The target is a tail assembly chaperone from Lactobacillales, possibly a single domain of it.

Target sequence: MSFNLTVGKKDIEIKFNYGLVFRLNKALETEQGADNGAGIVFSRLKSGDDSALHDIIKVISGKNTPDEAILNAVGEQAELLGEGDEGAGLDKLVNMMVEEIEKSGFFMRKLHIFKENVEKAKAQLKPAQKDEQAGLQAILDTLVNVH

Starting binder sequence: QKDKKLDDEEYEAVKEILNFVVSLLKFYKKIGNIKKFRLMKSAFYYYKKQYGDQFPDIFKEGEKIIDSN

Co-folded model of the target and the binder:
């Protein structure tokens, strides 16, 4: 089930259909143009980076949406969800965004392929390469719900 | 030491992992998560040892993050 957010005078639907996943990848890719924006924003959310909310909402609402309207929308939704604890409300909003991503077969397909590549890389390490194993495992820990 | 040569599919997969690692280096440094930063640094230098000449711009970006305050 998707949810809505009011940004300025518009209600926007938070739903990770094919088009949004495509645009998110393109808009948030790294400087090297790796088409990895979806994976990056997911990892940021899973790591507790609430600024990823702004970046996702900007893609949904359009590049011409004022940043202040987006930040106000995030703050107002966090206040509503938190019922007097806006920090908890912000955590709820991050979790709702993660849940919408996890319901998206388009999004999760990209994450599954990446997760498999990291698992293969880790499996090639020797047992003595413990620091390297721990590094790749930390990546996999951000992907724990990716099957 | 022999450089490991990647085919086109392997190249794109490694590129994706490296960009992810560099992005997490940047994030964990920004928020001050020293433990996870060190874990990402270990992954970064593993890949640099394996593929250093094949992704010069990505490794340069990652080293800039690691060497900065």
């Amino acid at each position: 089930m998707s949810f809505n957010l009011t940004v300025g005078k518009k209600d926007i639907e938070i739903k990770f259909n094919y088009g949004l996943v495509f645009r998110l990848n393109k808009a948030l890719e790294t400087e090297q143009g790796a088409d990895n924006g979806a994976g990056i924003v997911f990892s940021r959310l899973k790591s507790g980076d609430d600024s990823a909310l702004h970046d996702i909402i900007k893609v949904i609402s359009g590049k011409n949406t004022p940043d202040e309207a987006i930040l106000n929308a995030v703050g107002e939704q966090a206040e509503l969800l938190g019922e007097g604890d806006e920090g908890a409300g912000l955590d709820k909003l991050v979790n709702m965004m993660v849940e919408e991503i996890e319901k998206s077969g388009f999004f999760m397909r990209k994450l599954h392929i990446f997760k498999e590549n990291v698992e293969k890389a880790k499996a090639q390490l020797k047992p003595a390469q413990k620091d390297e194993q721990a590094g790749l495992q930390a990546i996999l820990d951000t992907l724990v719900n990716v099957h | 030491q022999k450089d490991k040569k990647l085919d086109d599919e392997e190249y794109e997969a490694v590129k994706e992992i490296l960009n992810f690692v560099v992005s997490l280096l940047k994030f964990y440094k920004k928020i001050g998560n020293i433990k996870k930063f060190r874990l990402m640094k270990s992954a970064f230098y593993y890949y640099k040892k394996q593929y250093g000449d094949q992704f010069p711009d990505i490794f340069k970006e990652g080293e800039k993050i690691i060497d900065s305050n």

All structures and outcomes here are computed predictions, and none comes from a binding measurement.

Step 1. The starting binder is the reference, the best design so far. What does K15S, in its first helix, do?

Prediction: The modelled interaction gets weaker, and the reference stays. K15 only grazes the target's Q32 and A34, yet the serine variant cannot be placed reliably on the target. A long side chain may be needed to reach this target loop.

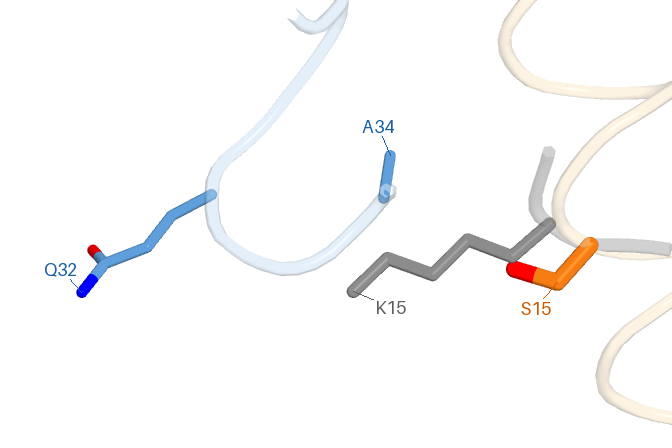
K15S near the target's Q32 and A34, with the old side chain gray, the new one orange and target residues blue. Only one of the repeated predictions is pictured each time, with dashes for its possible hydrogen bonds; the discussion ignores those that don't recur across predictions.

Step 2. How does V21I, in the same helix, compare?

Prediction: It weakens the modelled interaction and is dropped. V21 makes marginal contact with the target's I139. Isoleucine adds just a methylene group, but the binding position becomes uncertain, a result the contacts do not explain.

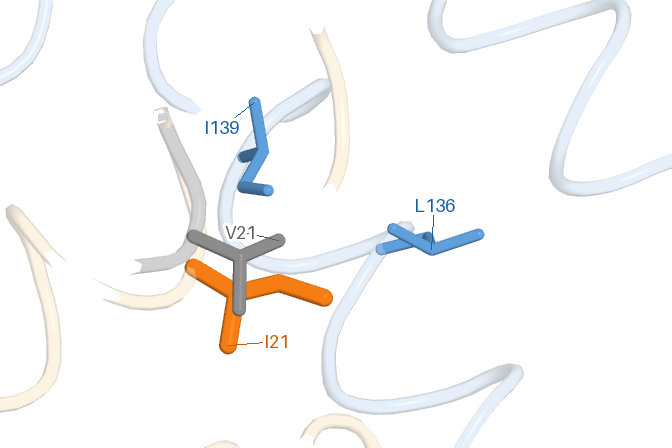
V21I with the target's L136 and I139.

Step 3. What follows from M40K in the binder's second helix?

Prediction: A weaker modelled interaction, so methionine stays. M40 rests against the target's G135 and I139, while the lysine variant has no dependable placement. This nonpolar patch probably offers nothing to compensate a partly buried charge.

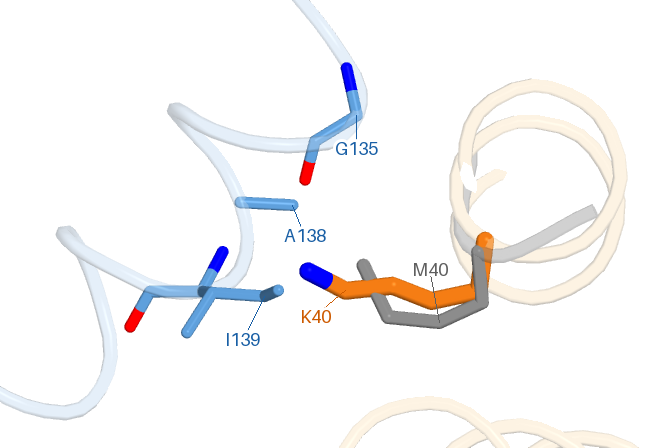
M40K, laid onto the reference's pose, with the target's G135, A138 and I139.

Step 4. What is the effect of L39M, one position earlier?

Prediction: The modelled interaction weakens, and the mutation is set aside. L39 lies against the target's A134. Methionine is also hydrophobic, though longer and more flexible, and that one contact does little to explain why the complex becomes uncertain.

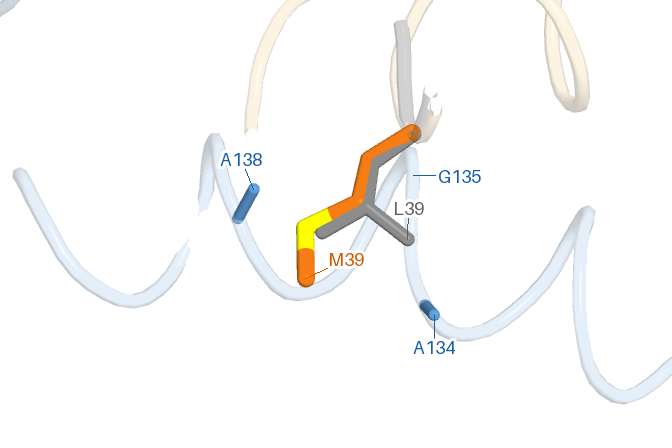
L39M beside the target's A134, G135 and A138.

Step 5. How does the binder respond to E61D in its third helix?

Prediction: With a weaker modelled interaction, leaving the reference in place. E61 sits near the target's E31, another negative charge, and the variant settles into no clear arrangement. Aspartate retains that charge and favors helices less than glutamate, which may be the cost.

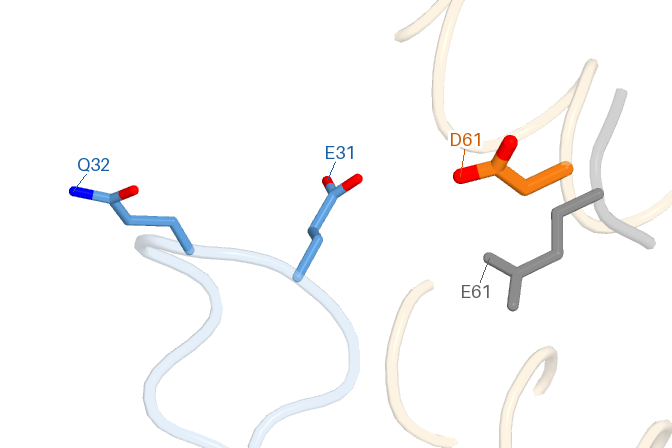
E61D near the target's E31 and Q32.

Step 6. What happens with I17Y/E61S, in the first and third helices?

Prediction: The pair makes the modelled interaction weaker and is not kept. I17 nestles against the target's N117 and V118, and E61 is close to its E31. The variant's position is unresolved. Serine removes the like charge and tyrosine could crowd the helix contact, but their effects cannot be separated.

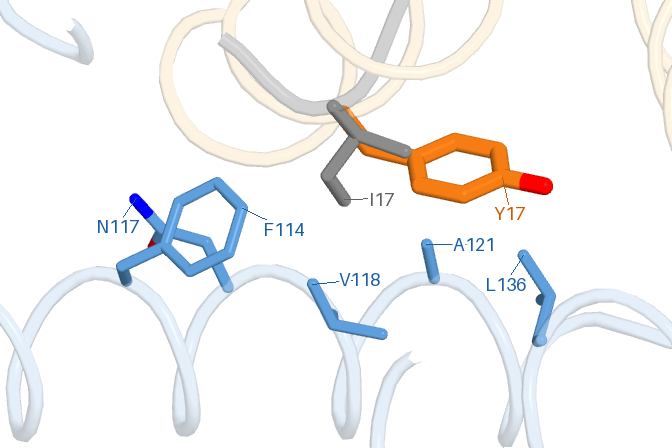
I17Y with the target's F114, N117, V118, A121 and L136.

Step 7. What does Y46Q do in the second helix?

Prediction: The modelled interaction gets weaker, so tyrosine remains. Y46 leans on the target's L125 and E132, and with glutamine no trustworthy complex emerges. A broad ring can probably cover the leucine and the glutamate's carbon chain better than a polar amide can.

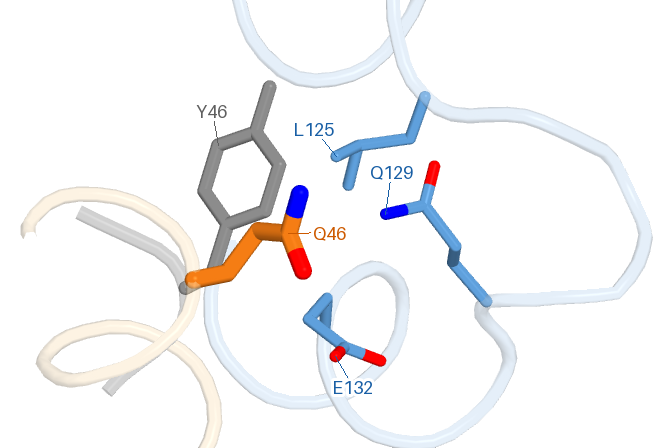
Y46Q with the target's L125, Q129 and E132.

Step 8. How does A43E/Y46F, both in that helix, fare?

Prediction: Weaker in the model, and neither mutation is carried forward. A43 meets the target's G135, and Y46 its L125 and E132, but the variant's placement is uncertain. Glutamate brings bulk and charge near the target's acidic D131 and E132, while phenylalanine keeps the ring without its hydroxyl. Either change could be responsible.

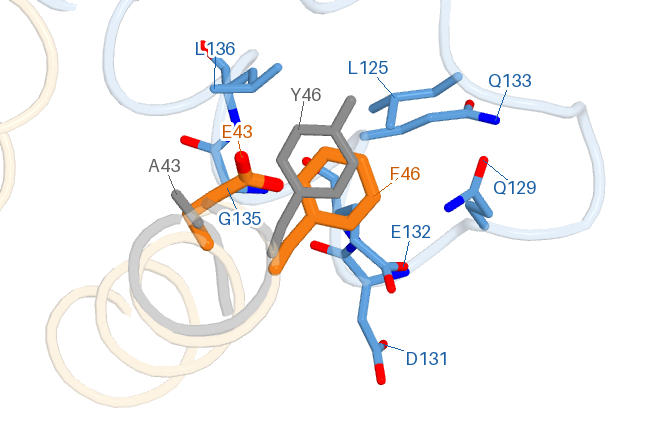
A43E/Y46F, laid onto the reference's pose, with target residues including L125, D131, E132 and G135.

Step 9. And Y46N by itself?

Prediction: This too weakens the modelled interaction and is discarded. The ring that lay against the target's L125 and E132 is gone, and no reliable binding position is found. As with glutamine, a smaller polar side chain seems a poor substitute.

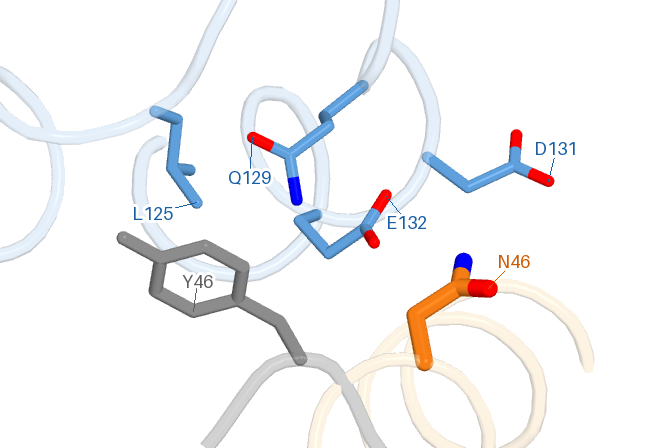
Y46N with the target's L125, Q129, D131 and E132.

Step 10. What comes of F55L, in a loop of the binder?

Prediction: The modelled interaction gets much stronger, and this becomes the reference. Neither phenylalanine nor leucine touches the target consistently here. Elsewhere, the binder's I17, N19 and I58 lose contact with the target's N117, A34 and Q32, respectively. The contacts do not explain the gain, which may come indirectly from how the binder's helices settle together.

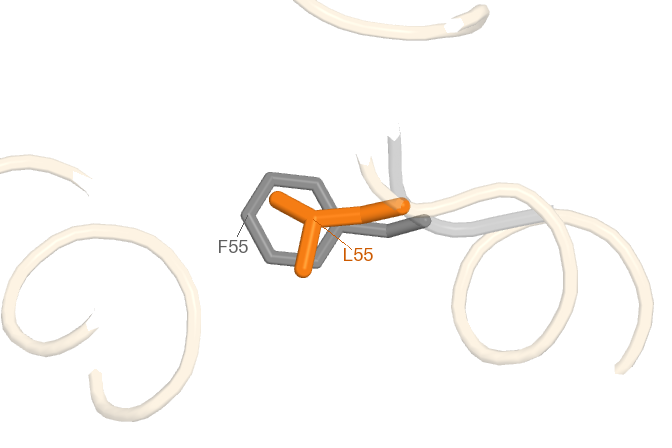
F55L, with no target residue close enough to be drawn.

Step 11. With L55 in place, what does L24K/L39F do across the first two helices?

Prediction: It makes the modelled interaction far weaker, and both leucines stay. L24 brushes the target's S43 and I139, and L39 contacts its A134 and A138. The variant cannot be positioned with any certainty. A charge at a partly buried site or a bulky ring against small alanines could each do harm, and this step cannot distinguish them.

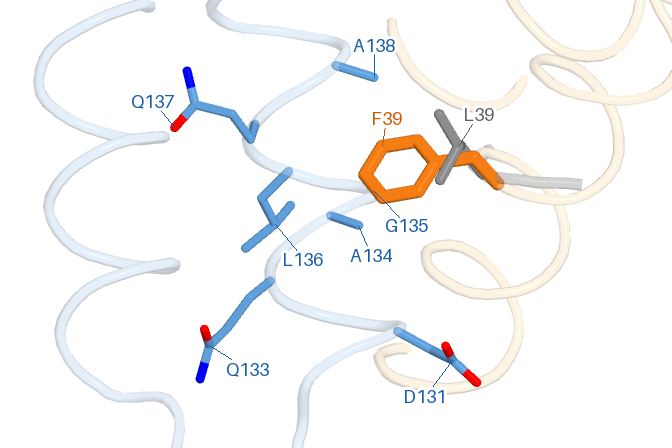
L39F, laid onto the reference's pose, with target residues including D131, A134, G135 and A138.

Step 12. What is the result of F20V, in the middle of the first helix?

Prediction: A much stronger modelled interaction, making this the new reference. F20 contacts the target's G39, I40, S43 and F114, whereas valine sits against I40, F114 and I139. The binder's E16 now reaches the target's N36, and its N19 reaches Q32 and I40. A compact hydrophobic side chain apparently fills this site while letting neighboring residues draw closer.

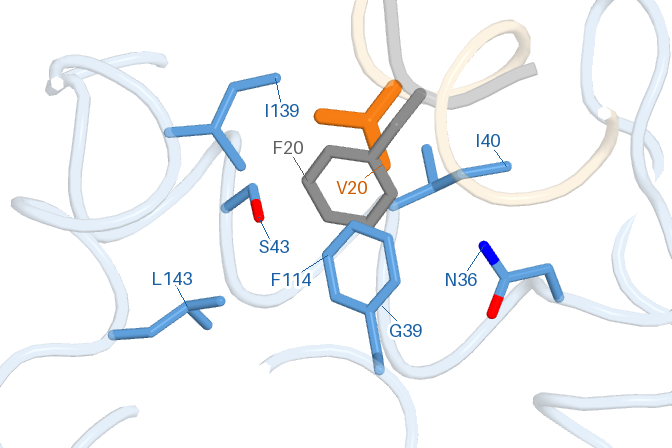
F20V among target residues including G39, I40, S43, F114 and I139.

Step 13. What about V20W at the same position?

Prediction: The modelled interaction becomes far weaker, so valine is retained. Tryptophan trades the target's I40 and I139 for G39, F42, S43, L111 and L143, keeps F114 and hydrogen bonds to T142. Nearby contacts shift: the binder's I17 gains the target's F114 and its V21 gains I139, but its A13, E16 and N19 lose N117, F114 and Q32, respectively. With valine ahead of both aromatics, a large ring probably disturbs the seating of the helix, however much it touches.

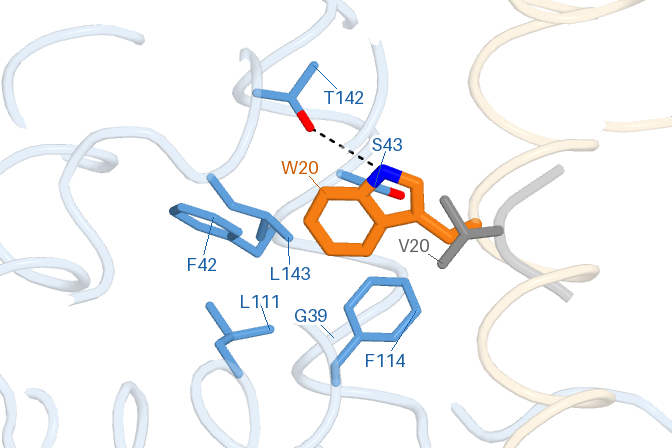
V20W with target residues including F42, L111, F114, T142 and L143.

Step 14. How does K15R compare with the reference?

Prediction: The modelled interaction is about the same, and lysine stays. K15 skims the target's Q32, while arginine hydrogen bonds to that residue's backbone and contacts A34, with no net gain. Given the earlier result with serine, either long, basic side chain seems adequate.

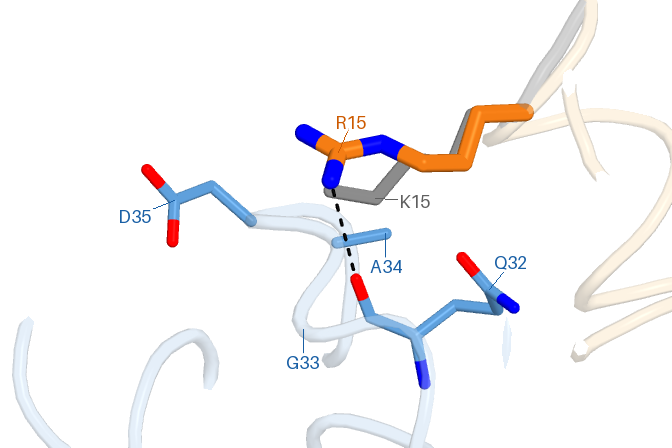
K15R beside the target's Q32, G33, A34 and D35.

Step 15. What does E16Y, the next position along, bring?

Prediction: A far weaker modelled interaction, and the mutation is dropped. E16 fits against the target's N36 and F114, but the tyrosine variant lacks a well-defined position. A rigid ring may not fit where a flexible, polar glutamate does.

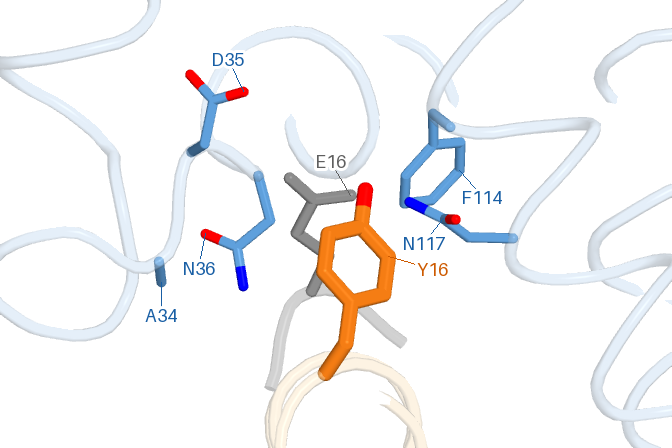
E16Y with target residues including N36, F114 and N117.

Step 16. What changes with Y28Q, late in the first helix?

Prediction: The modelled interaction weakens sharply, leaving the reference unchanged. Y28 hydrogen bonds to the target's S47, whereas glutamine makes no lasting contact. The binder's L24 also loses the target's R44, and its N19 shifts from Q32 to T30. Its K15 gains a salt bridge to the target's E31, and its E61 moves away from that like charge, but these do not compensate. Tyrosine's reach and rigidity probably anchor this end of the helix.

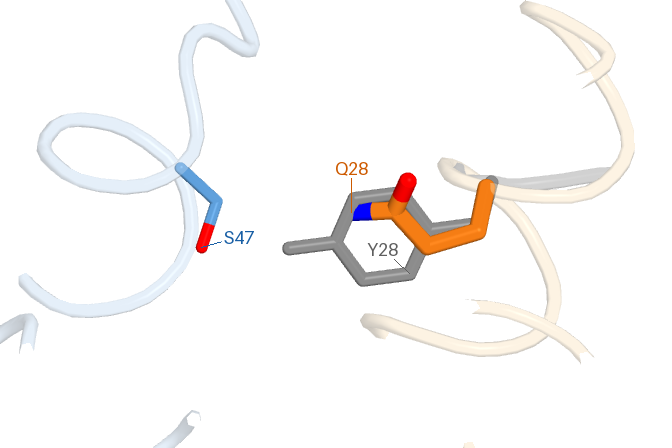
Y28Q with the target's S47.

Step 17. What is the outcome of E12K/M40L, in the first and second helices?

Prediction: The modelled interaction gets stronger, and the pair joins the reference. E12 has no steady target partner, while lysine forms a salt bridge with the target's D35, though close to its positive K110. L40 keeps methionine's contact with the target's G135 but not I139. The binder's K15 now meets the target's E31 and G33 and hydrogen bonds to the Q32 backbone. Its N19 loses Q32, and its E61 leaves the like charge of E31. The salt bridge is a plausible contributor, but neither mutation is tested alone.

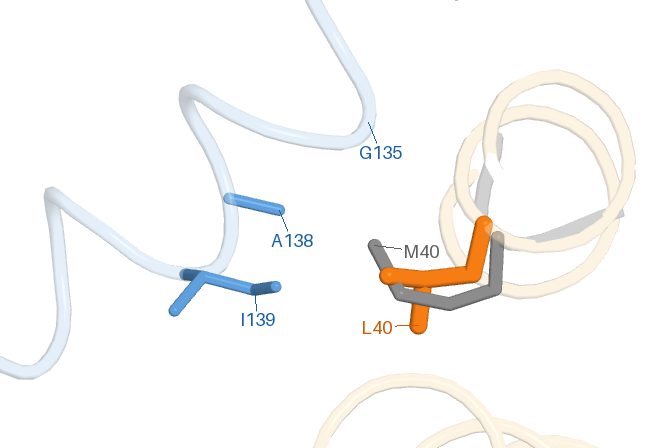
M40L with the target's G135, A138 and I139.

Step 18. What does L39G do in the second helix?

Prediction: It leaves the modelled interaction essentially unchanged, and leucine stays. L39 rests on the target's D131 and A134, while glycine only brushes those residues and G135. Leucine's contacts therefore seem to add little, and the earlier loss with methionine may reflect an awkward fit of that longer side chain.

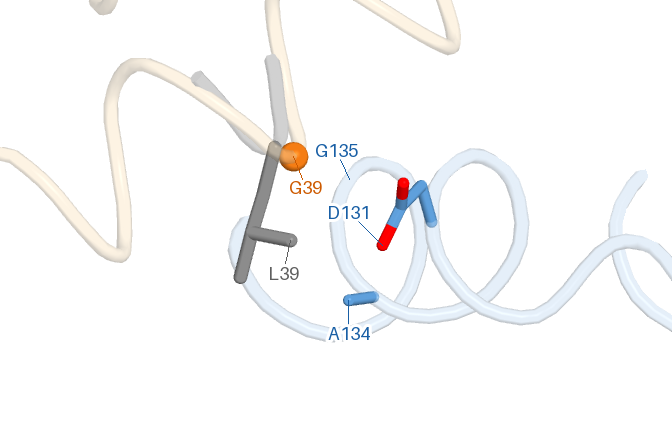
L39G beside the target's D131, A134 and G135.

Step 19. How does F27H, in the first helix, compare?

Prediction: The modelled interaction holds about level, so the reference stands. F27 covers the target's S47, G48 and D49. Histidine keeps S47 and D49 and adds a hydrogen bond to the S47 backbone. The binder's Y28 and A43 gain packing against the target's S47 and G135, respectively, while its K15 loses G33. This edge seems to accept either ring.

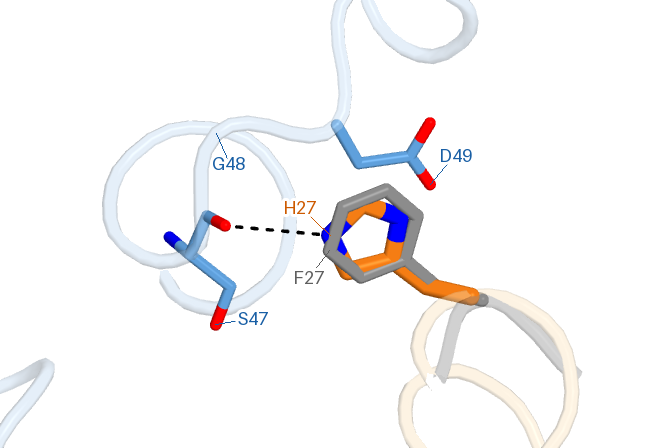
F27H with the target's S47, G48 and D49.

The best design overall comes from step 17 and carries E12K/F20V/M40L/F55L. Its modelled interaction is much stronger than the starting binder's, and its interface is predicted with confidence.

Final binder sequence: QKDKKLDDEEYKAVKEILNVVVSLLKFYKKIGNIKKFRLLKSAFYYYKKQYGDQLPDIFKEGEKIIDSN

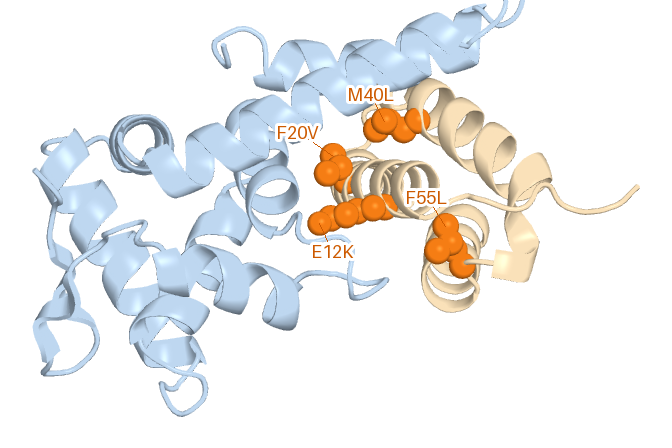
The final complex, with the target pale blue, the binder pale orange and side chains that differ from the start shown as orange spheres.

The predictions favor a binder whose first helix carries most of the interface. Position 20 suits a compact hydrophobic residue, valine, against the target's G39, I40, F114 and I139. Tyrosine at 28 supplies a hydrogen bond to the target's S47, and glutamate at 16 lies against its N36 and F114 and hydrogen bonds to N117. Position 15 suits lysine or arginine beside the target's Q32 loop, and 27 takes phenylalanine or histidine. Lysine at 12 pairs with the target's D35, though its benefit is seen only together with M40L.

In the second helix, the predictions favor a nonpolar residue at 40 over the target's G135, and tyrosine at 46 against its L125 and E132. Position 39 accepts leucine or glycine. Leucine is preferred to phenylalanine at loop position 55 and touches the target's E31 in the final model, though the reason for its advantage is unclear.

The predictions argue against large rings at 20, tyrosine at 16, serine at 15, lysine at 40 and amides in place of the tyrosines at 28 and 46. Even the conservative V21I, L39M and E61D weaken the starting binder's modelled interaction, so chemical similarity is no guarantee of a good fit.